# Fitting a minibinder to a periplasmic heavy metal sensor

The surface we are covering is helical, with hydrophobic side chains set among histidines, lysines and arginines. It belongs to a periplasmic heavy metal sensor from Bacteroidota, and our binder is a three-helix protein of 63 residues. All the structures and binding outcomes we discuss come from computation, and none has been measured.

Here is the target: MKYLFIALIAVSSLTSVGQKHDKHDGKHTSEMHERLQTAHVGFITNELSLTEAEAQAFWPVYNAHKADKKALMGTHDMKSMHKNQQSMDKLSEKEALVLLEKMTAHRSAVTSLEQSYQSKYLAVLPANKVLMLHHAEMQFKQRVMERFKRGHEARTKKANHGKRSKDSRHPGMAREQ

Here is the starting binder: MSKKEEKIEKIKEILELYKIGIFDYYEAYYLVDKMVKRIKKEYPDADVEKIAAKIRDEINNEL

Structure prediction before any mutation:
């Protein structure tokens, strides 16, 4: 299997006979959400080779981590994003300094959160799987980002040579995952 | 589904990826803006701005 993400797209044939008008809102969006979440869960489970016991202990920690991270990003990011996107070149010096200070404080808070969750992950997974989690998150995001790039994906094909294994888990590829 | 419709669905997908926590706020906002510009260039008659505005509002209100 090349990519679990690709397999999720094929599953989208499970259609919602949703509402008619503007119906990509409620029910259709919920189905898309579930498909994406299922793909993400499957990808992480595969990449970490989670046992059933590990998965039962891991996912609550992971879900709490993502919720806390999202809450941390939300308030600060919303305000900064609106202002930055519309007129960053028109910010006063004082306004820009305030945003820089908020960005620095935000980075510090994120680091503290990550350190706290590293301890929680180590309570339920061996350290090598916690390292693999970081790698798998990066890989999944890269695969997802490829869906939004224009057009060419001609990433290399000879790939999958890593010293890791013969069947590449990426290459981004192609073949098996 | 038409190619235009597929690209519009990708904008909705960005919102769901943000809700799941795969994209952060900056990534989601950037990708929505990029996809809207691409769709307007390829399909000038498409009314994509209404969909994009709704999705941007949802991204902002998730905070």
């Amino acid at each position: 299997m090349k990519y679990l993400f690709i397999a999720l797209i094929a599953v989208s044939s499970l259609t919602s006979v949703g509402q008619k008008h503007d119906k990509h809102d409620g029910k259709h969006t919920s189905e898309m959400h579930e498909r994406l979440q299922t793909a993400h869960v499957g990808f992480i489970t595969n990449e970490l080779s989670l046992t059933e016991a590990e998965a039962q202990a891991f996912w609550p920690v992971y879900n709490a981590h993502k919720a806390d991270k999202k809450a941390l990003m939300g308030t600060h990011d919303m305000k900064s994003m609106h202002k930055n996107q519309q007129s960053m070149d028109k910010l006063s010096e004082k306004e820009a300094l305030v945003l820089l200070e908020k960005m620095t404080a935000h980075r510090s808070a994120v680091t503290s959160l990550e350190q706290s969750y590293q301890s929680k992950y180590l309570a339920v997974l061996p350290a090598n799987k916690v390292l693999m989690l970081h790698h798998a998150e990066m890989q999944f995001k890269q695969r997802v980002m490829e869906r939004f790039k224009r057009g060419h994906e001609a990433r290399t094909k000879k790939a999958n040579h890593g010293k890791r294994s013969k069947d590449s888990r990426h290459p981004g590829m192609a073949r098996e995952q | 589904m038409s190619k235009k419709e597929e690209k519009i669905e990708k904008i909705k997908e960005i919102l769901e990826l943000y809700k799941i926590g795969i994209f952060d706020y900056y990534e989601a906002y950037y990708l929505v803006d990029k996809m809207v510009k691409r769709i307007k260039k390829e399909y000038p008659d498409a009314d994509v701005e209404k969909i994009a505005a709704k999705i941007r509002d949802e991204i902002n209100n998730e905070l």

The binder's helix 1 lies across target M32, H33, L36 and F148. Helix 2 meets target K141, M145 and F148, and the tail reaches target K70 and G74. Mutations always refer to the binder, and each variant is built on and compared with the current lead, the best design so far.

## The two main helices and the tail

We begin with K12Q/E13R/N61Y, and predicted binding is reduced. E13, in helix 1, forms a salt bridge with target R147. Arginine loses that bridge and the contact with target L36, plausibly because a positive charge is unwelcome here. The binder also moves, giving up hydrogen bonds to target H28 and the R147 backbone. Positions 12 and 61 have little or no contact before or after.

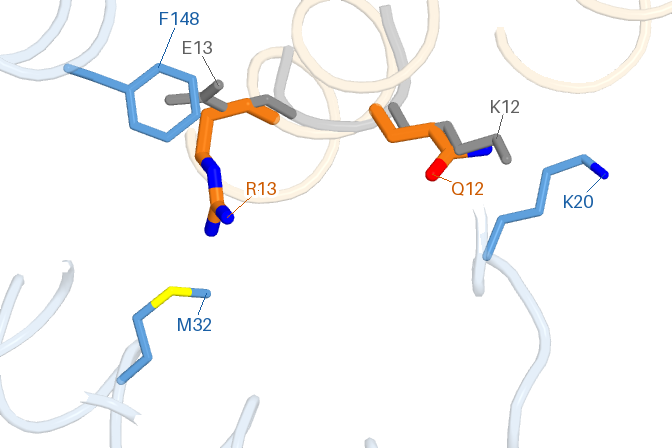
E13R and K12Q near target K20, M32 and F148, with the old binder laid onto the new pose, old side chains gray, new ones orange and target residues blue. These views use one predicted model apiece and draw its polar contacts as dashes; the description keeps to bonds found in a majority of the models.

E27I/E62Q is also predicted to bind more weakly. E27 in helix 2 pairs with target K141, and E62 in the tail with target K70. Isoleucine only grazes the target, while glutamine makes a neutral hydrogen bond to K70. Both salt bridges go at once, so we cannot say which matters more.

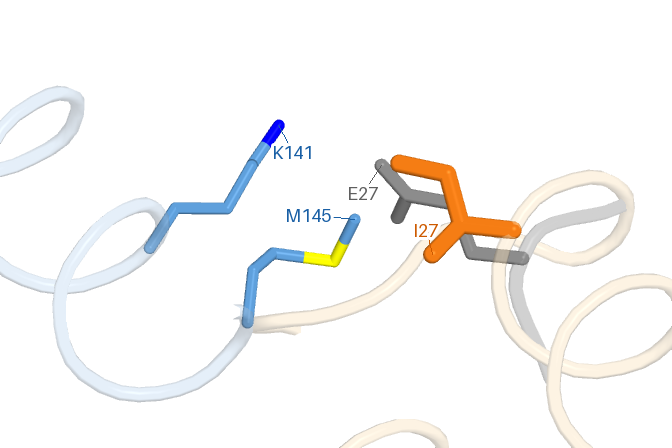
E27I beside target K141 and M145.

With Y25E/R38M/L63A, predicted binding is greatly reduced. Glutamate at 25, in helix 2, does settle against target M78. But methionine cannot replace the hydrogen bond from R38 to the backbone of target F148, and alanine no longer reaches target G74 as L63 does. In the shifted complex, binder F23 also leaves target F148.

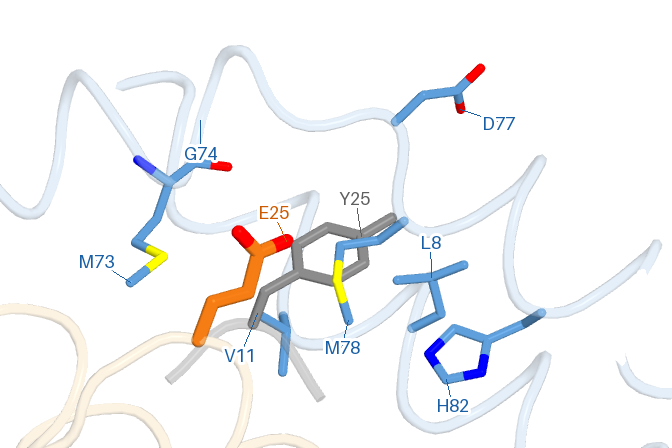
Y25E among target M73, G74, D77, M78 and H82.

Next comes I14M/E16H/L31N, which is predicted to bind far more weakly. I14 and L31 rest on target F148 from helices 1 and 2. Methionine loses that ring, and the polar asparagine disengages altogether, so a broken hydrophobic cluster is a likely cause. Histidine at 16 still hydrogen-bonds to target H33 but lets go of target T29 and M32. The binder moves, and its E13 parts from target R147.

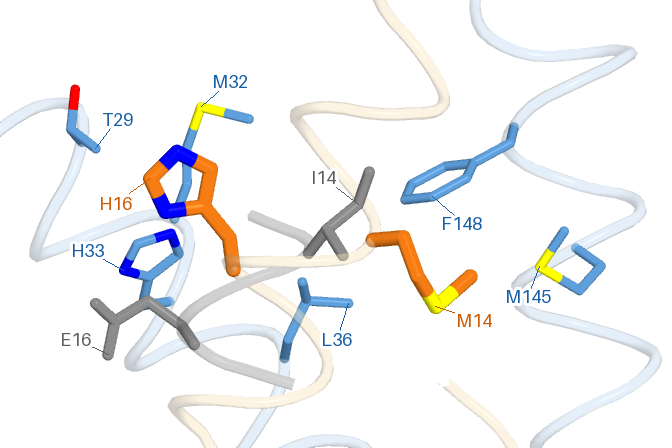
E16H and I14M with target T29, M32, H33, L36, M145 and F148.

## Around the first turn

For I20L/F23L, predicted binding is improved. At the end of helix 1, leucine keeps isoleucine's neighbors, target H33, L36 and Q37. In the following loop, F23 spans target V144, M145 and F148, whereas L23 holds only V144. Perhaps the smaller side chain lets the binder seat differently: it shifts, and the backbones of its I59 and E62 gain hydrogen bonds to target K79. Both mutations enter the current lead.

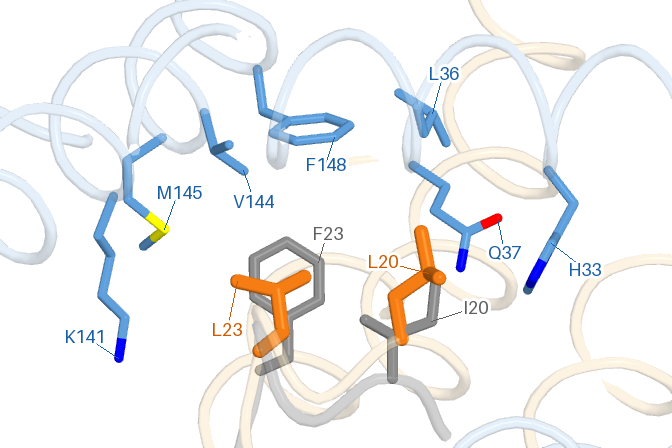
I20L and F23L with target H33, L36, Q37, V144, M145 and F148.

E16Q/L17Y/Y26G/K34L is predicted to bind more tightly, and we keep all four mutations. In helix 1, Q16 preserves the hydrogen bond to target H33, and Y17 puts an aromatic ring in leucine's place against target L36, V144 and F148. In helix 2, glycine gives up most of Y26's contact with target M78 and H82. L34 now leans on target K149, where a lysine may have been repelled, and binder R38 gains a hydrogen bond to that residue's backbone. No single mutation can take the credit.

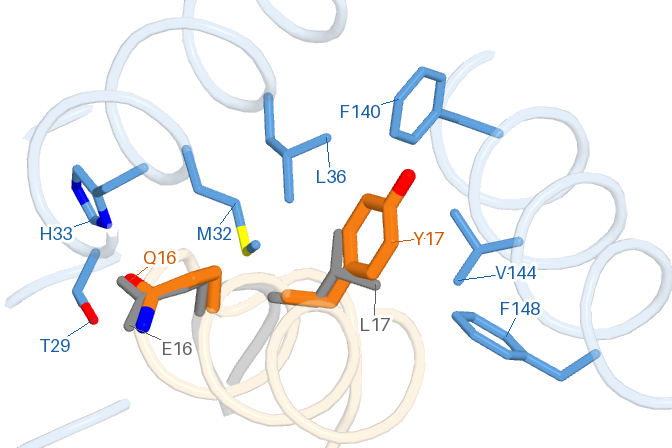
E16Q and L17Y with target M32, H33, L36, V144 and F148.

When we make I11L/M35I/N60D, predicted binding is improved, giving us a new current lead. Position 11 stays off the interface, and I35 makes less contact with target F148 than methionine does. The visible gain is in helix 3, where D60 keeps asparagine's backbone hydrogen bond to target K79 and adds a salt bridge to target K83. An acid suits these lysines, though its contribution is not isolated.

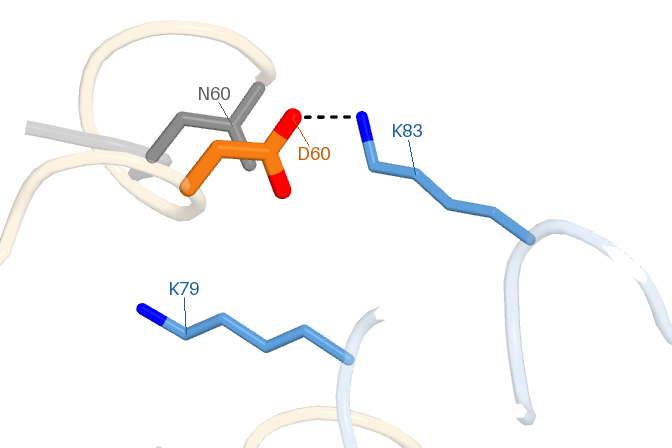
N60D beside target K79 and K83.

## Polar contacts beside the hydrophobic patch

K10T/Q16F/L31Y/E62Q is predicted to bind much more weakly. T10 still touches target F148, and Y31 still meets target M145 and F148. Phenylalanine at 16, however, cannot hydrogen-bond to target H33, and Q62 loses the salt bridge to target K70. Binder L23 also comes off target V144, and binder E9 loses its hydrogen bond to target H28. The larger rings may disturb the fit just as polar anchors are removed.

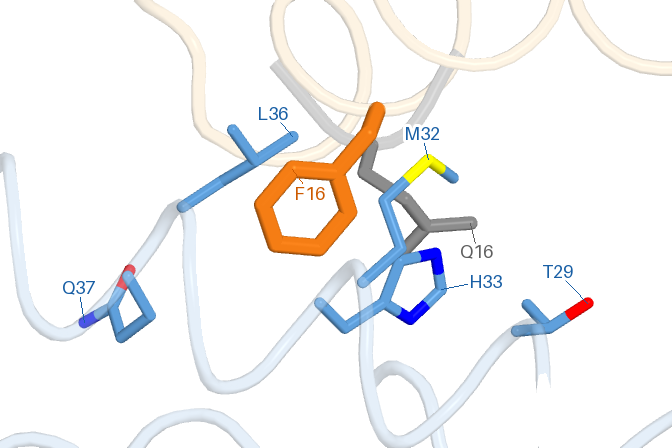
Q16F with target M32, H33, L36 and Q37.

K12I/D24N leaves predicted binding essentially unchanged, so the current lead stays. Isoleucine lies against target M32 as lysine does, suggesting that this helix 1 contact needs no charge. In the loop, D24 has no lasting partner and asparagine merely brushes target K141. The binder moves without apparent benefit.

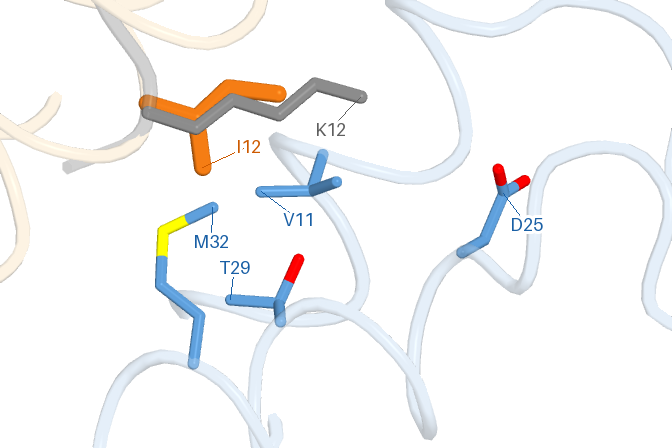
K12I near target T29 and M32.

Predicted binding is reduced for K3E/R38Q/L63N. E3, early in helix 1, gains a salt bridge to target R155, but the repositioned binder brings its own K7 and K10 near that same positive charge. Q38 trades arginine's hydrogen bonds to the target F148 and K149 backbone for one to target H152. N63 loses leucine's hold on target A71 and G74, and binder Y25 and Y29 leave target H82. The new contacts seem not to repay these losses.

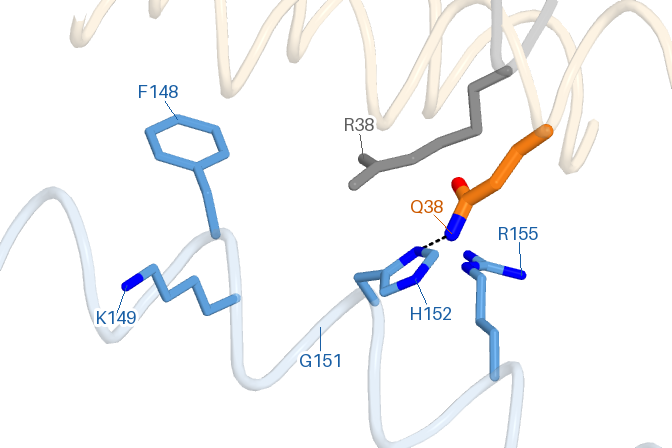
R38Q with target F148, K149, H152 and R155.

The variant L34D/E42Y/E62Y is predicted to bind more weakly. Aspartate gives up L34's contact with target K149, and binder Y30 and R38 lose that residue too. Position 42, further along helix 2, engages nothing either way. Y62 lies along target K70 and hydrogen-bonds to it, but as with glutamine, a neutral partner may be a poor substitute for the salt bridge.

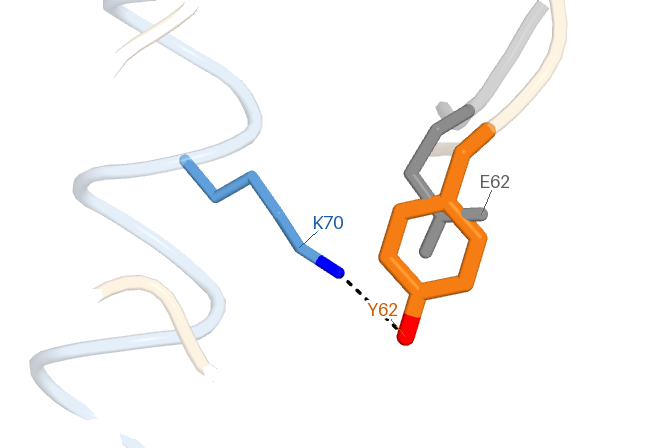
E62Y beside target K70.

With K12M/K19Y/E27R/L31I, predicted binding is sharply reduced. The variant cannot be placed reliably on the target, so we can reason only from the old contacts. K12 touches target M32, and the backbone of K19 hydrogen-bonds to target K70. Arginine at 27 would face target K141 with a like charge, and a beta-branched isoleucine at 31 might fit poorly against target M145 and F148.

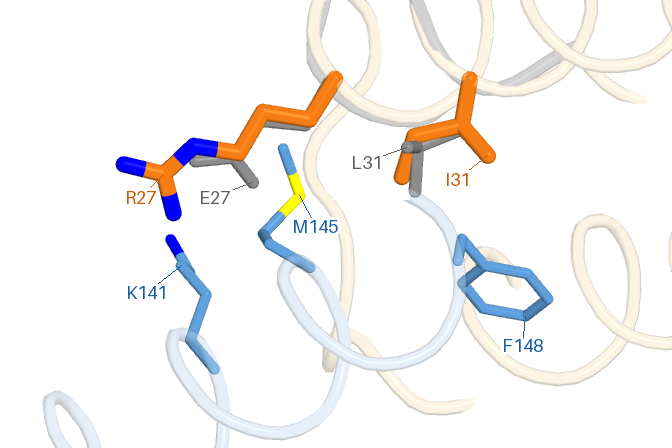
E27R and L31I with target K141, M145 and F148, the variant laid onto the earlier design's pose.

## The start of helix 1 and the connecting loop

For E9D/D24N, predicted binding is about the same. The shorter aspartate keeps the hydrogen bond to target H28, although it loses glutamate's close fit against that histidine. N24 again only skims target K141. Neither mutation is kept.

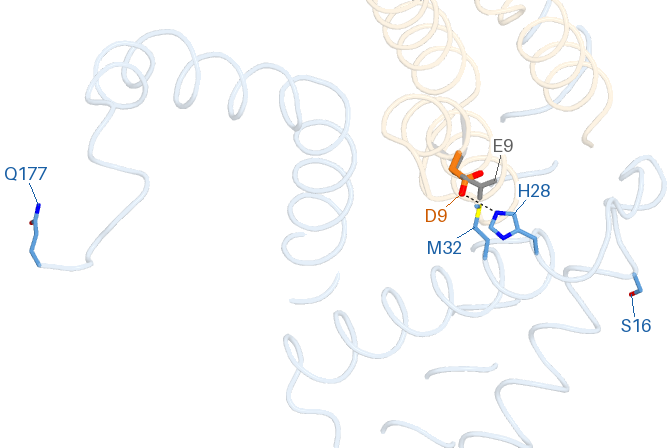
E9D near target H28 and M32.

E9D/K12I is predicted to bind about as tightly as the current lead, which stays in place. This time D9 both hydrogen-bonds to target H28 and rests against it. I12 adds target H24 to its contact with target M32, a reminder that an extra contact need not improve the prediction.

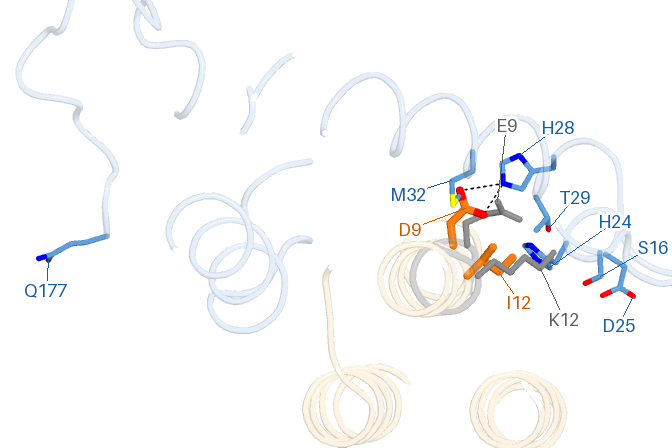
E9D and K12I with target H24, H28 and M32.

M1I/K7Q/L23E is predicted to bind far more weakly, and no dependable placement on the target emerges. In the current lead, M1 and K7 have no lasting target contacts, while L23 sits against target V144 and M145. We therefore suspect L23E, since burying a carboxylate against nonpolar side chains costs it its water and offers no partner in return.

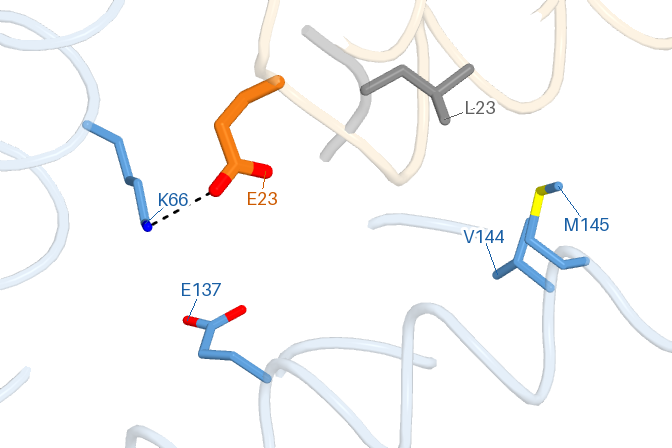
L23E with target K66, E137, V144 and M145.

K7Q/E9D leaves predicted binding effectively unchanged. Position 7 stays clear of the target, and D9 retains the hydrogen bond to target H28. That K7Q is tolerated here strengthens our suspicion of L23E, although M1I is never tested separately.

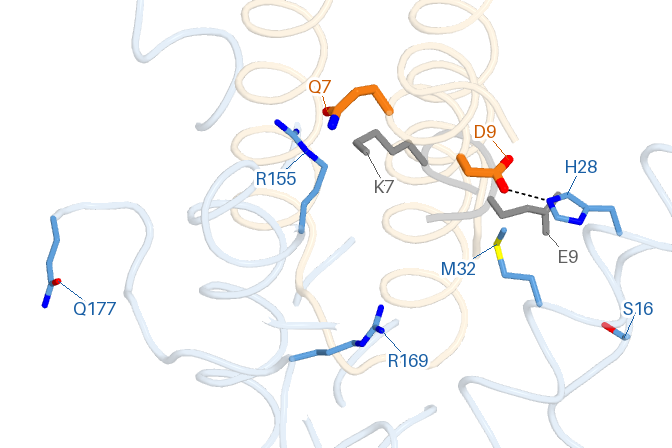
E9D and K7Q with target H28, M32 and R155.

## The interface as a whole

The best design overall combines I20L/F23L, E16Q/L17Y/Y26G/K34L and I11L/M35I/N60D. It is predicted to bind far more tightly than the starting binder, with a confidently modelled interface.

Here is its sequence: MSKKEEKIEKLKEILQYYKLGILDYGEAYYLVDLIVKRIKKEYPDADVEKIAAKIRDEIDNEL

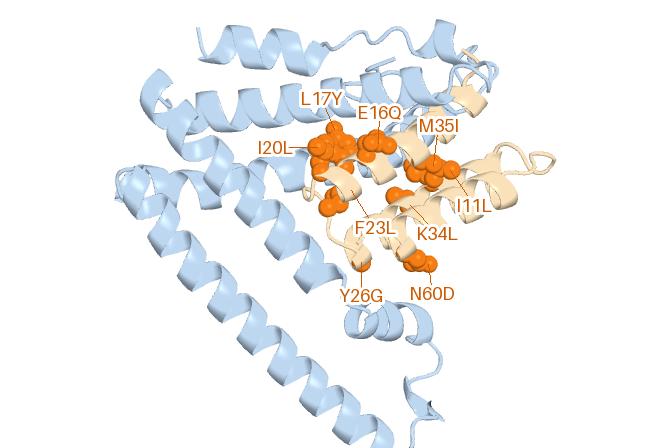
The whole final complex, with the target pale blue, the binder pale orange and the side chains that differ from the start as orange spheres.

What does this target want? Most mutations come in groups, so our answers are inferences. The predictions favor a hydrophobic center, with binder I14, Y17, L20, I22, L23 and L31 covering target L36, F140, V144, M145 and F148, and binder L34 against target K149. Leucine is the choice at 31, where asparagine, tyrosine and isoleucine all appear in variants with much weaker predicted binding.

Around that center, the predictions favor acids facing the target's positive charges: binder E13 for target R147, E27 for K141, D60 for K83 and E62 for K70. They also favor glutamine at binder position 16 to hydrogen-bond with target H33, arginine at 38 to reach the backbone of target F148 and K149, and leucine at 63 against target A71 and G74.

There is room for aspartate at binder position 9, glutamine at 7, isoleucine at 12 and asparagine at 24. What the predictions disfavor is a charged or polar side chain in the hydrophobic center, an aromatic ring at 16, and neutralizing or reversing the acids that pair with the target's lysines and arginines.